# Minibinder replacements against a Mesotoga DUF4411 family protein

Target, a DUF4411 family protein from Mesotoga: MSKENANSQVYVIDTSSILDWLKRYYSSDVFPALWDKVHDLIAEERLIAPYEVYKEIQVGGDEIAKWASKHEEMFIEPSNSEQSFVGDMISNSKVTTPKKTKSGLWADPWVVAMAKEKEAIVITGEQARNVFPASRIPDVCKLYKIRCGTFLELMRLEKWVF

Starting binder: MKKKRFNSNFFIRFIQLFKEIAELAKDKDKKGDAKKKLEKLKKLVKKNSGKYNEVYQEFVDKIKERLENGGEIDDSEFISDFNSDLSSSQ

Here is the predicted structure of the unmutated complex.
Amino acid sequence: MSKENANSQVYVIDTSSILDWLKRYYSSDVFPALWDKVHDLIAEERLIAPYEVYKEIQVGGDEIAKWASKHEEMFIEPSNSEQSFVGDMISNSKVTTPKKTKSGLWADPWVVAMAKEKEAIVITGEQARNVFPASRIPDVCKLYKIRCGTFLELMRLEKWVF
Amino acid sequence: MKKKRFNSNFFIRFIQLFKEIAELAKDKDKKGDAKKKLEKLKKLVKKNSGKYNEVYQEFVDKIKERLENGGEIDDSEFISDFNSDLSSSQ
């Protein structure tokens, strides 16, 4: 049975994708049509992120943080099954967890867990390291058989043309 | 708008610290270190756990009882039980 319908495809986006692609590369003053499409996906509940991503974005306190504040609906608290999945993931010896992060925040396991529950594609700017224990989002996704791709892949899947 | 949030960051820190305690407890020469780290975890729970403080406290008490009774700490079993307890309290 197909697990995916292109008209109903859900994407879970991480902090790197928001900061690198939406903030840095596709600024809204240059790419307003792209941002219209992004806002459409958010309104359709097909572009989402864990609340921990929101917290990471807020550290910067800049225009993208203000934008995120206006779109709180896309930033979702973990469900019970996501909590269980994260607990199992960080107990897994095949996954590396940091002892300390710069801001004290770490959204990565919640991104993966949300994508697992929603049967979503993870959208990330992180590059796979292809080593164990898995440390980067693409490596963790591969371990748990979760689809992972870039913002460009999202645009191709949605057939956006500008 | 007021936000009622699960403390995702503390949840991860709690599980990481529990795993360290369980690992220390496997070595009979390091059980004292495990108990010291458990007391540190107990203090952190009181300080940081938010709305699920009682669930975290009960779990810490279970770990303490197991260490005092000389029982094994199976970290996967305990984490499964903890996740179940936390989910039931929501």

Every structure and outcome here is a model's prediction, not a laboratory measurement.

## Helices 1 and 4 of the binder

Binder Ser8, in helix 1, packs against target Trp110. How does Ser8 to Val change affinity?

Prediction: It probably lowers it sharply, and no reliable complex emerges. A branched side chain may be too bulky here. The starting binder remains the parent, the best design so far.

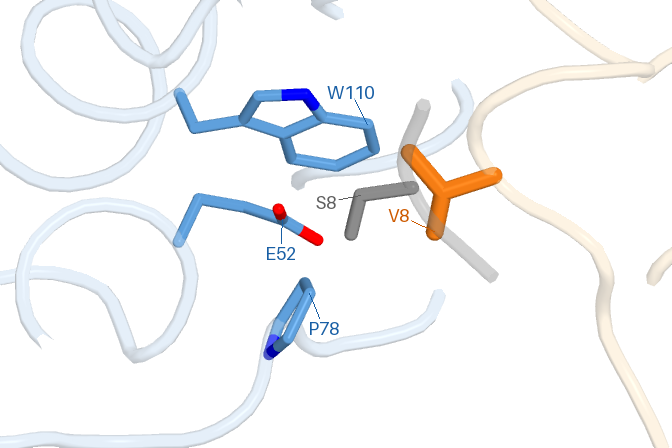
Ser8 to Val near target Glu52, Pro78 and Trp110, with the old side chain gray, the new one orange and target residues blue. These views use one predicted model apiece and draw its polar contacts as dashes; some don't hold up in repeat predictions, and the text doesn't count them.

Binder Lys4, in the opening loop, has no stable contact, while Ile79, in helix 4, grazes target Gly87 and Ser91. Could Lys4 to Arg with Ile79 to Glu boost binding?

Prediction: No, binding likely stays level, and the parent stands. Arg4 brushes target Glu77, and Glu79 sits near the like charge of target Asp88. Hydrogen bonds and packing shift elsewhere, perhaps cancelling out.

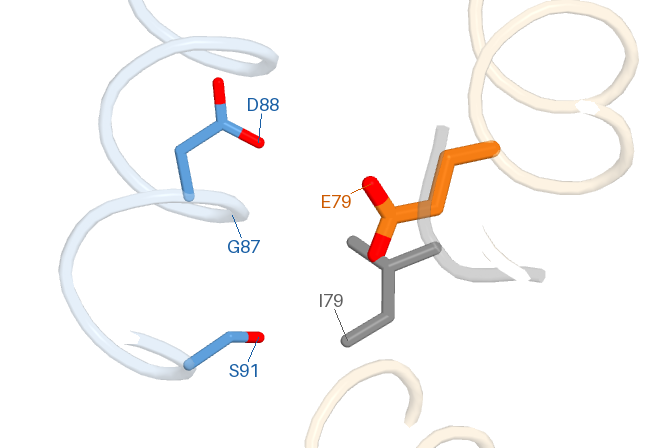
Ile79 to Glu near target Gly87, Asp88 and Ser91.

Binder Lys3 has no lasting contact, and Ser87, in helix 4, lightly touches target Asn80 and Ser84. If only improvements are worth making, does Lys3 to Ala with Ser87 to Glu qualify?

Prediction: It doesn't; expected binding is flat, so neither is kept. Ala3 stays off the target, and a hydrogen bond from Glu87 to target Ser84 brings no evident gain.

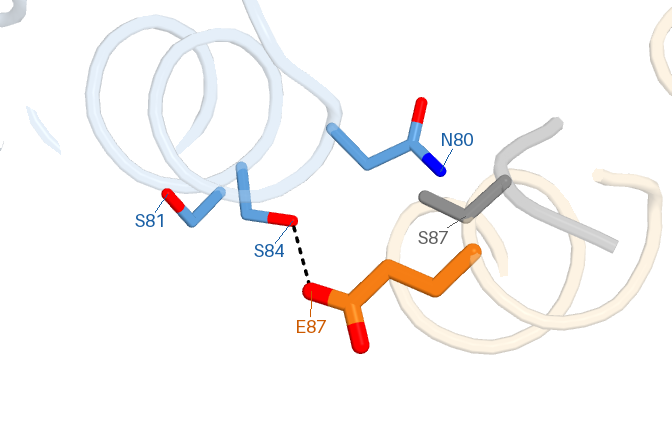
Ser87 to Glu near target Asn80 and Ser84.

Binder Ile12, in helix 1, packs against target Val86, Ile90, Trp106 and Trp110, while Ile79 skims target Gly87 and Ser91. Is complex formation favored by Ile12 to Leu with Ile79 to Lys?

Prediction: It is disfavored, and the mutant is dropped. The model finds no dependable placement. Leucine's different branching may fit this hydrophobic patch poorly, though Lys79 could be responsible.

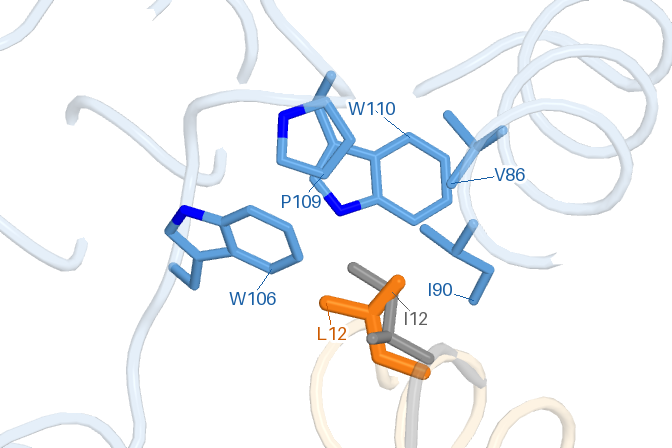
Ile12 to Leu among target Val86, Ile90, Trp106 and Trp110.

Binder Lys19, in helix 1, hydrogen-bonds to the backbone of target Ile90 and rests on Ser91. How does Lys19 to Leu change affinity?

Prediction: It probably raises it, and this mutant becomes the parent. Leu19 gives up the hydrogen bond but packs on both target residues, suggesting that this spot prefers nonpolar cover to a charged tip.

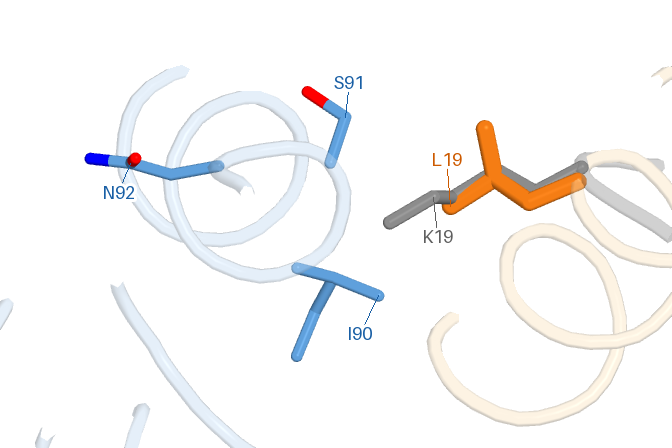
Lys19 to Leu beside target Ile90 and Ser91.

Binder Ser8 lies against target Trp110, and binder Ser87 against target Asn80. Could Ser8 to Gly with Ser87 to Gln strengthen binding?

Prediction: Yes, it likely does, and both are carried forward. The Gly8 backbone hydrogen-bonds to target Glu52 and Trp110, perhaps because losing the side chain allows a closer approach. Gln87 keeps the packing and adds a hydrogen bond to target Ser84. Either could account for the gain.

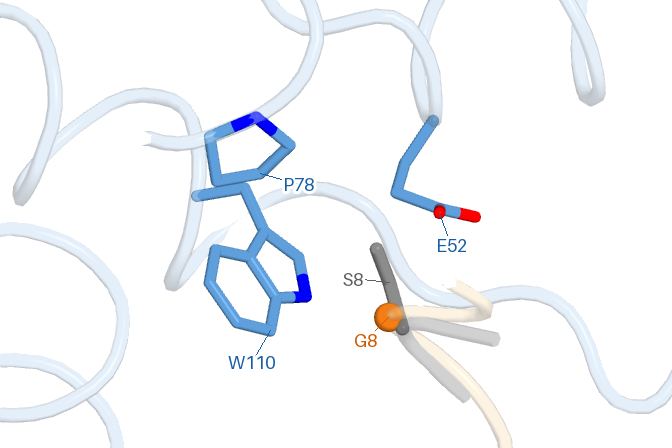
Ser8 to Gly near target Glu52, Pro78 and Trp110.

## Polar and hydrophobic contacts along helix 1

Binder Asn9 hydrogen-bonds to target Glu52 and the Trp106 backbone and packs on Leu105, while binder Glu20 grazes target Lys99. Does Asn9 to Glu with Glu20 to Arg qualify as an improvement?

Prediction: It doesn't; modelled binding goes down, and the parent stands. Glu9 forms a salt bridge with target Lys55 but loses both hydrogen bonds and sits near the negative Glu52, a plausibly poor trade. Arg20 finds no stable partner.

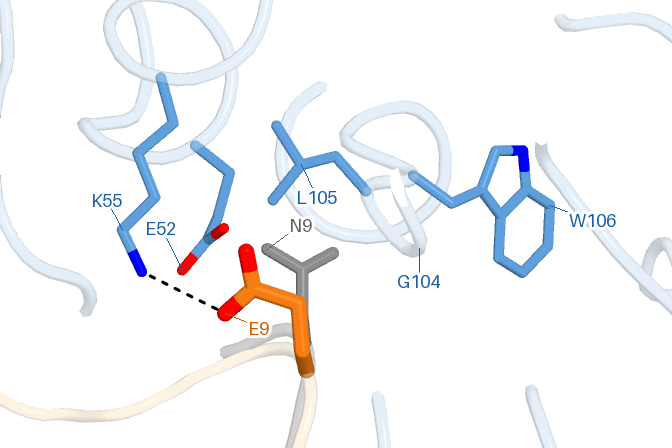
Asn9 to Glu near target Glu52, Lys55, Leu105 and Trp106.

Binder Asn9 links target Glu52 and Trp106, and binder Ile15 packs on target Ile90. Is complex formation favored by Asn9 to Ser with Ile15 to Leu?

Prediction: It is favored, and both enter the parent. Ser9 keeps asparagine's contacts and adds a backbone hydrogen bond to target Glu52, while Leu15 only brushes target Gly87 and Ile90. Binder Arg5 also gains bonds to target Tyr51 and Glu77. The richer polar network may explain the gain, though neither replacement is tested alone.

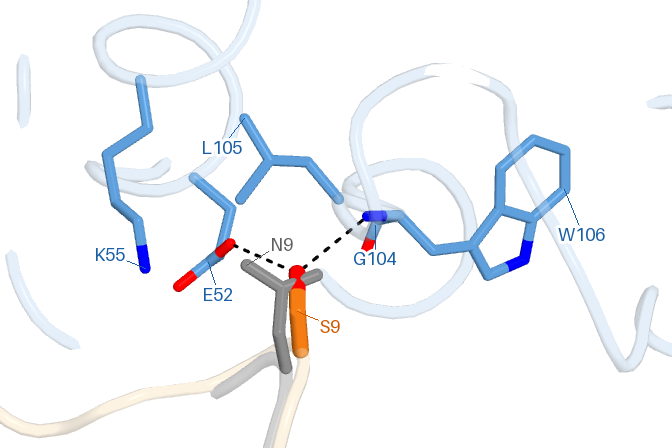
Asn9 to Ser near target Glu52, Leu105 and Trp106.

Binder Leu19 covers target Ile90 and Ser91, while Glu58, in helix 3, has no regular contact. How does Leu19 to Arg with Glu58 to Lys change affinity?

Prediction: It probably lowers it, so neither is kept. Arg19 packs on the same residues, and Lys58 stays clear of the target. Binder Glu20 loses a salt bridge to target Lys99, and restoring charge beside Ile90 may also cost something.

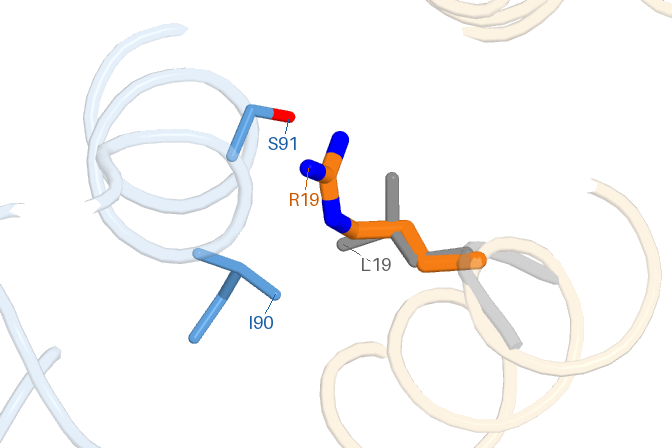
Leu19 to Arg beside target Ile90 and Ser91.

Binder Ile12 packs on target Val86, Ile90, Pro109 and Trp110, and Asn83, in helix 4, on target Ser84. Could Ile12 to Val with Asn83 to Leu boost binding?

Prediction: Yes, it likely does, giving a new parent. Val12 retains only Ile90 and Trp110, Leu83 still rests on Ser84, and binder Gln87 gains a hydrogen bond to the target's Asn80 backbone. The contacts do not clearly explain the improvement or which replacement supplies it.

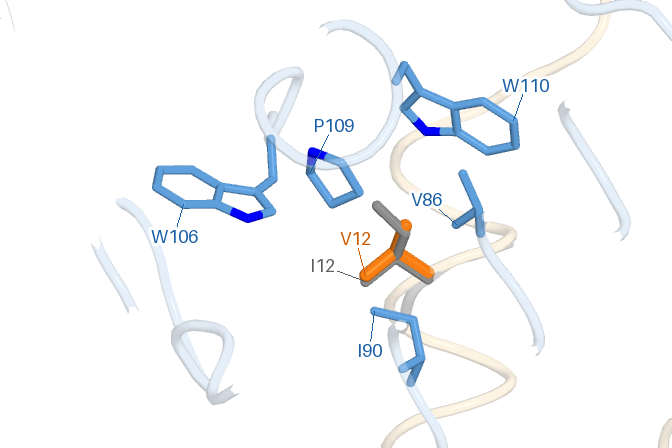
Ile12 to Val near target Val86, Ile90, Pro109 and Trp110.

Binder Phe11 packs against target Gln83, Val86 and Trp110, while Leu15 skims target Gly87 and Ile90. Does Phe11 to Gly with Leu15 to Gln earn a place?

Prediction: It doesn't; expected binding falls steeply, with no credible complex. Removing the ring probably leaves a hydrophobic gap, and glycine may loosen the helix, though polar Gln15 could contribute.

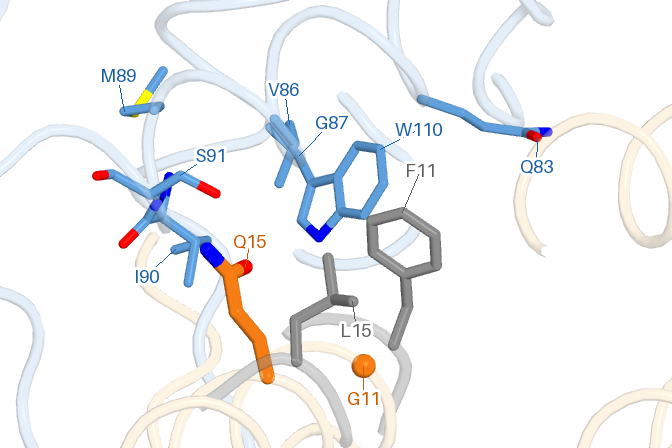
Phe11 to Gly and Leu15 to Gln, laid onto the parent's pose near target Gln83, Val86, Ile90 and Trp110.

Binder Leu19 rests on target Ile90 and Ser91, and Glu39, in helix 2, has no stable contact. Is complex formation favored by Leu19 to Arg with Glu39 to Lys?

Prediction: It is disfavored, and the parent stands. Arg19 keeps the packing and hydrogen-bonds to the Ile90 backbone, while Lys39 remains off the target. As before, charge at position 19 is a plausible cause.

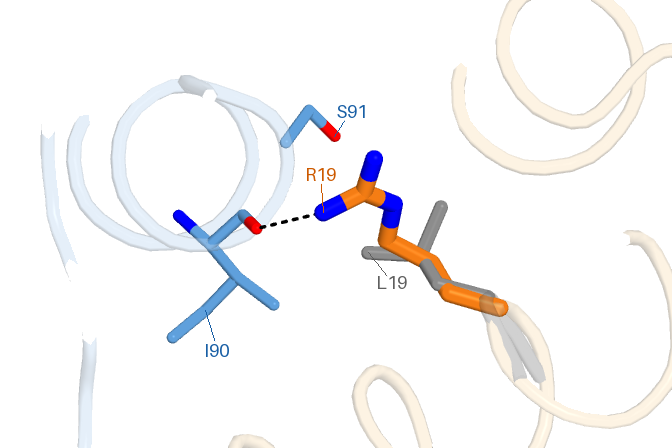
Leu19 to Arg near target Ile90 and Ser91.

Binder Gln16 hydrogen-bonds to target Thr97 and the Pro98 backbone, while Asp75, in helix 4, has no lasting contact. How does Gln16 to Leu with Asp75 to Leu change affinity?

Prediction: It probably lowers it, so both are discarded. Leu16 packs on target Ile90 and Thr97 but cannot make those bonds, and binder Arg13 loses its bond to the target's Lys99 backbone. Leu75 gains no contact. This target loop seems to want polar partners.

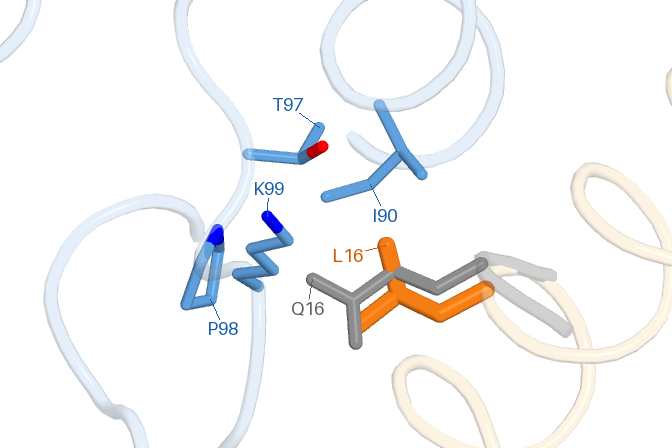
Gln16 to Leu near target Ile90, Thr97, Pro98 and Lys99.

Binder Leu19 still covers target Ile90 and Ser91. Could Leu19 to Arg alone boost binding?

Prediction: No, it likely reduces it, and leucine stays. Arg19 again packs on both residues and bonds to the Ile90 backbone. This replacement is thus enough to do harm, perhaps because one hydrogen bond cannot repay partly burying a charge.

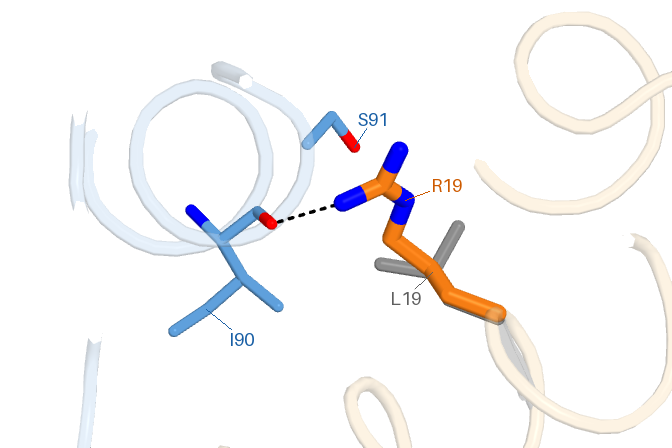
Leu19 to Arg, made alone, beside target Ile90 and Ser91.

## The opening loop and nearby contacts

Binder Phe6 packs on target Pro78, Gln83 and Trp110, and its backbone bonds to Glu77, while binder Leu83 touches target Ser84. Does Phe6 to Trp with Leu83 to Asp qualify as an improvement?

Prediction: It doesn't; computed binding goes down, and the parent stands. Trp6 loses the Trp110 and Glu77 contacts, suggesting that the larger ring fits poorly. Asp83 hydrogen-bonds to target Gln83 and Ser84, but its own effect cannot be separated.

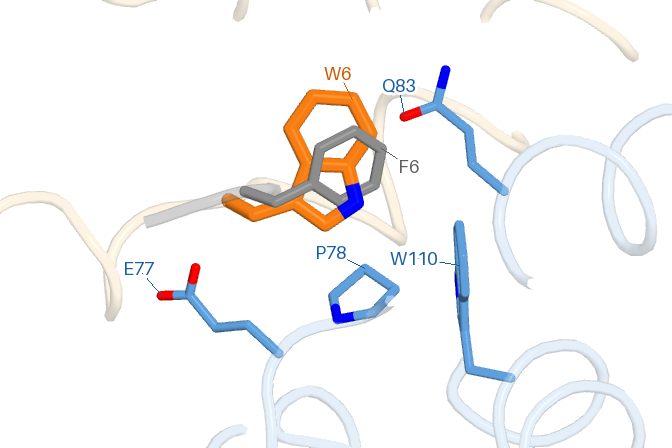
Phe6 to Trp near target Glu77, Pro78, Gln83 and Trp110.

The backbone of binder Gly8 bonds to target Glu52 and Trp110, and Leu19 packs on target Ile90 and Ser91. Is complex formation favored by Gly8 to Glu with Leu19 to Ile?

Prediction: It is disfavored, and neither is kept. Glu8 gains packing and a salt bridge to target Lys55, but loses both backbone bonds and approaches the like-charged Glu52. Ile19 keeps leucine's contacts, making position 8 the likelier cause.

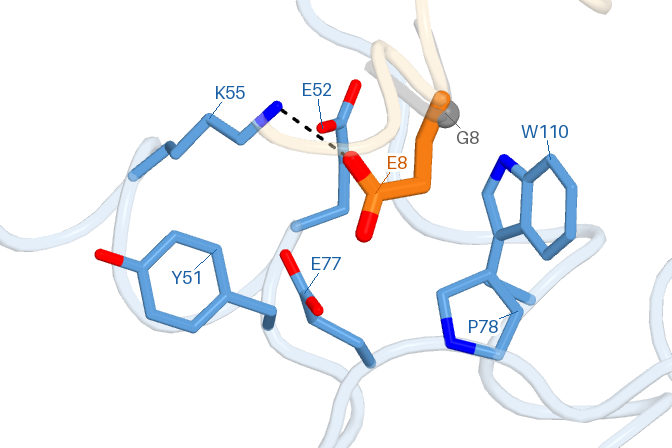
Gly8 to Glu near target Glu52, Lys55, Pro78 and Trp110.

Binder Arg5 hydrogen-bonds to target Tyr51 and forms a salt bridge with Glu77, while Phe6 lies on target Pro78, Gln83 and Trp110. How does Arg5 to Glu with Phe6 to Val change affinity?

Prediction: It probably lowers it greatly, and the parent stands. Glu5 makes only a backbone bond to Glu77, and Val6 reaches only Pro78. Losing both charge pairing and aromatic packing likely unmoors the loop.

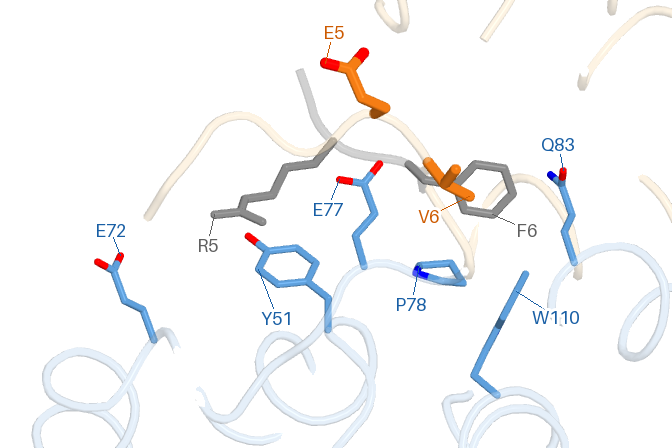
Arg5 to Glu and Phe6 to Val near target Tyr51, Glu77, Pro78 and Trp110.

## What the target wants from a binder

The best design carries Gly8, Ser9, Val12, Leu15, Leu19, Leu83 and Gln87. Its interface is confidently modelled, and it is predicted to bind far better than the starting binder.

Best design: MKKKRFNGSFFVRFLQLFLEIAELAKDKDKKGDAKKKLEKLKKLVKKNSGKYNEVYQEFVDKIKERLENGGEIDDSEFISDFLSDLQSSQ

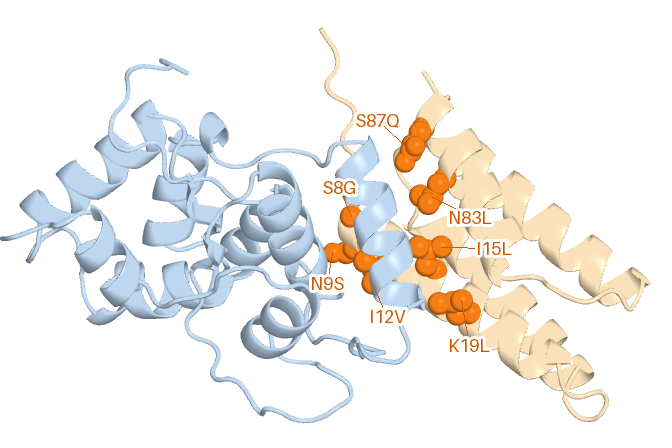
The final complex, with the target pale blue, the binder pale orange and side chains that differ from the start as orange spheres.

The predictions favor a hydrophobic core, with binder Phe6, Phe11 and Val12 around target Trp110, and Leu19 over target Ile90 and Ser91. Beside target Glu52, they favor glycine at binder position 8 and a small hydrogen-bonding residue at 9. At the edges, they favor a positive Arg5 against target Glu77, a polar Gln16 against Thr97 and Pro98, and binder Leu83 and Gln87 at target Ser84.

They argue against bulk at binder position 8, acidic residues near target Glu52, positive charge at 19, resizing the rings at 6 and 11, and a nonpolar residue at 16. Only the preference for leucine over lysine or arginine at 19 and the cost of valine at 8 rest on single replacements; the rest is inferred from pairs.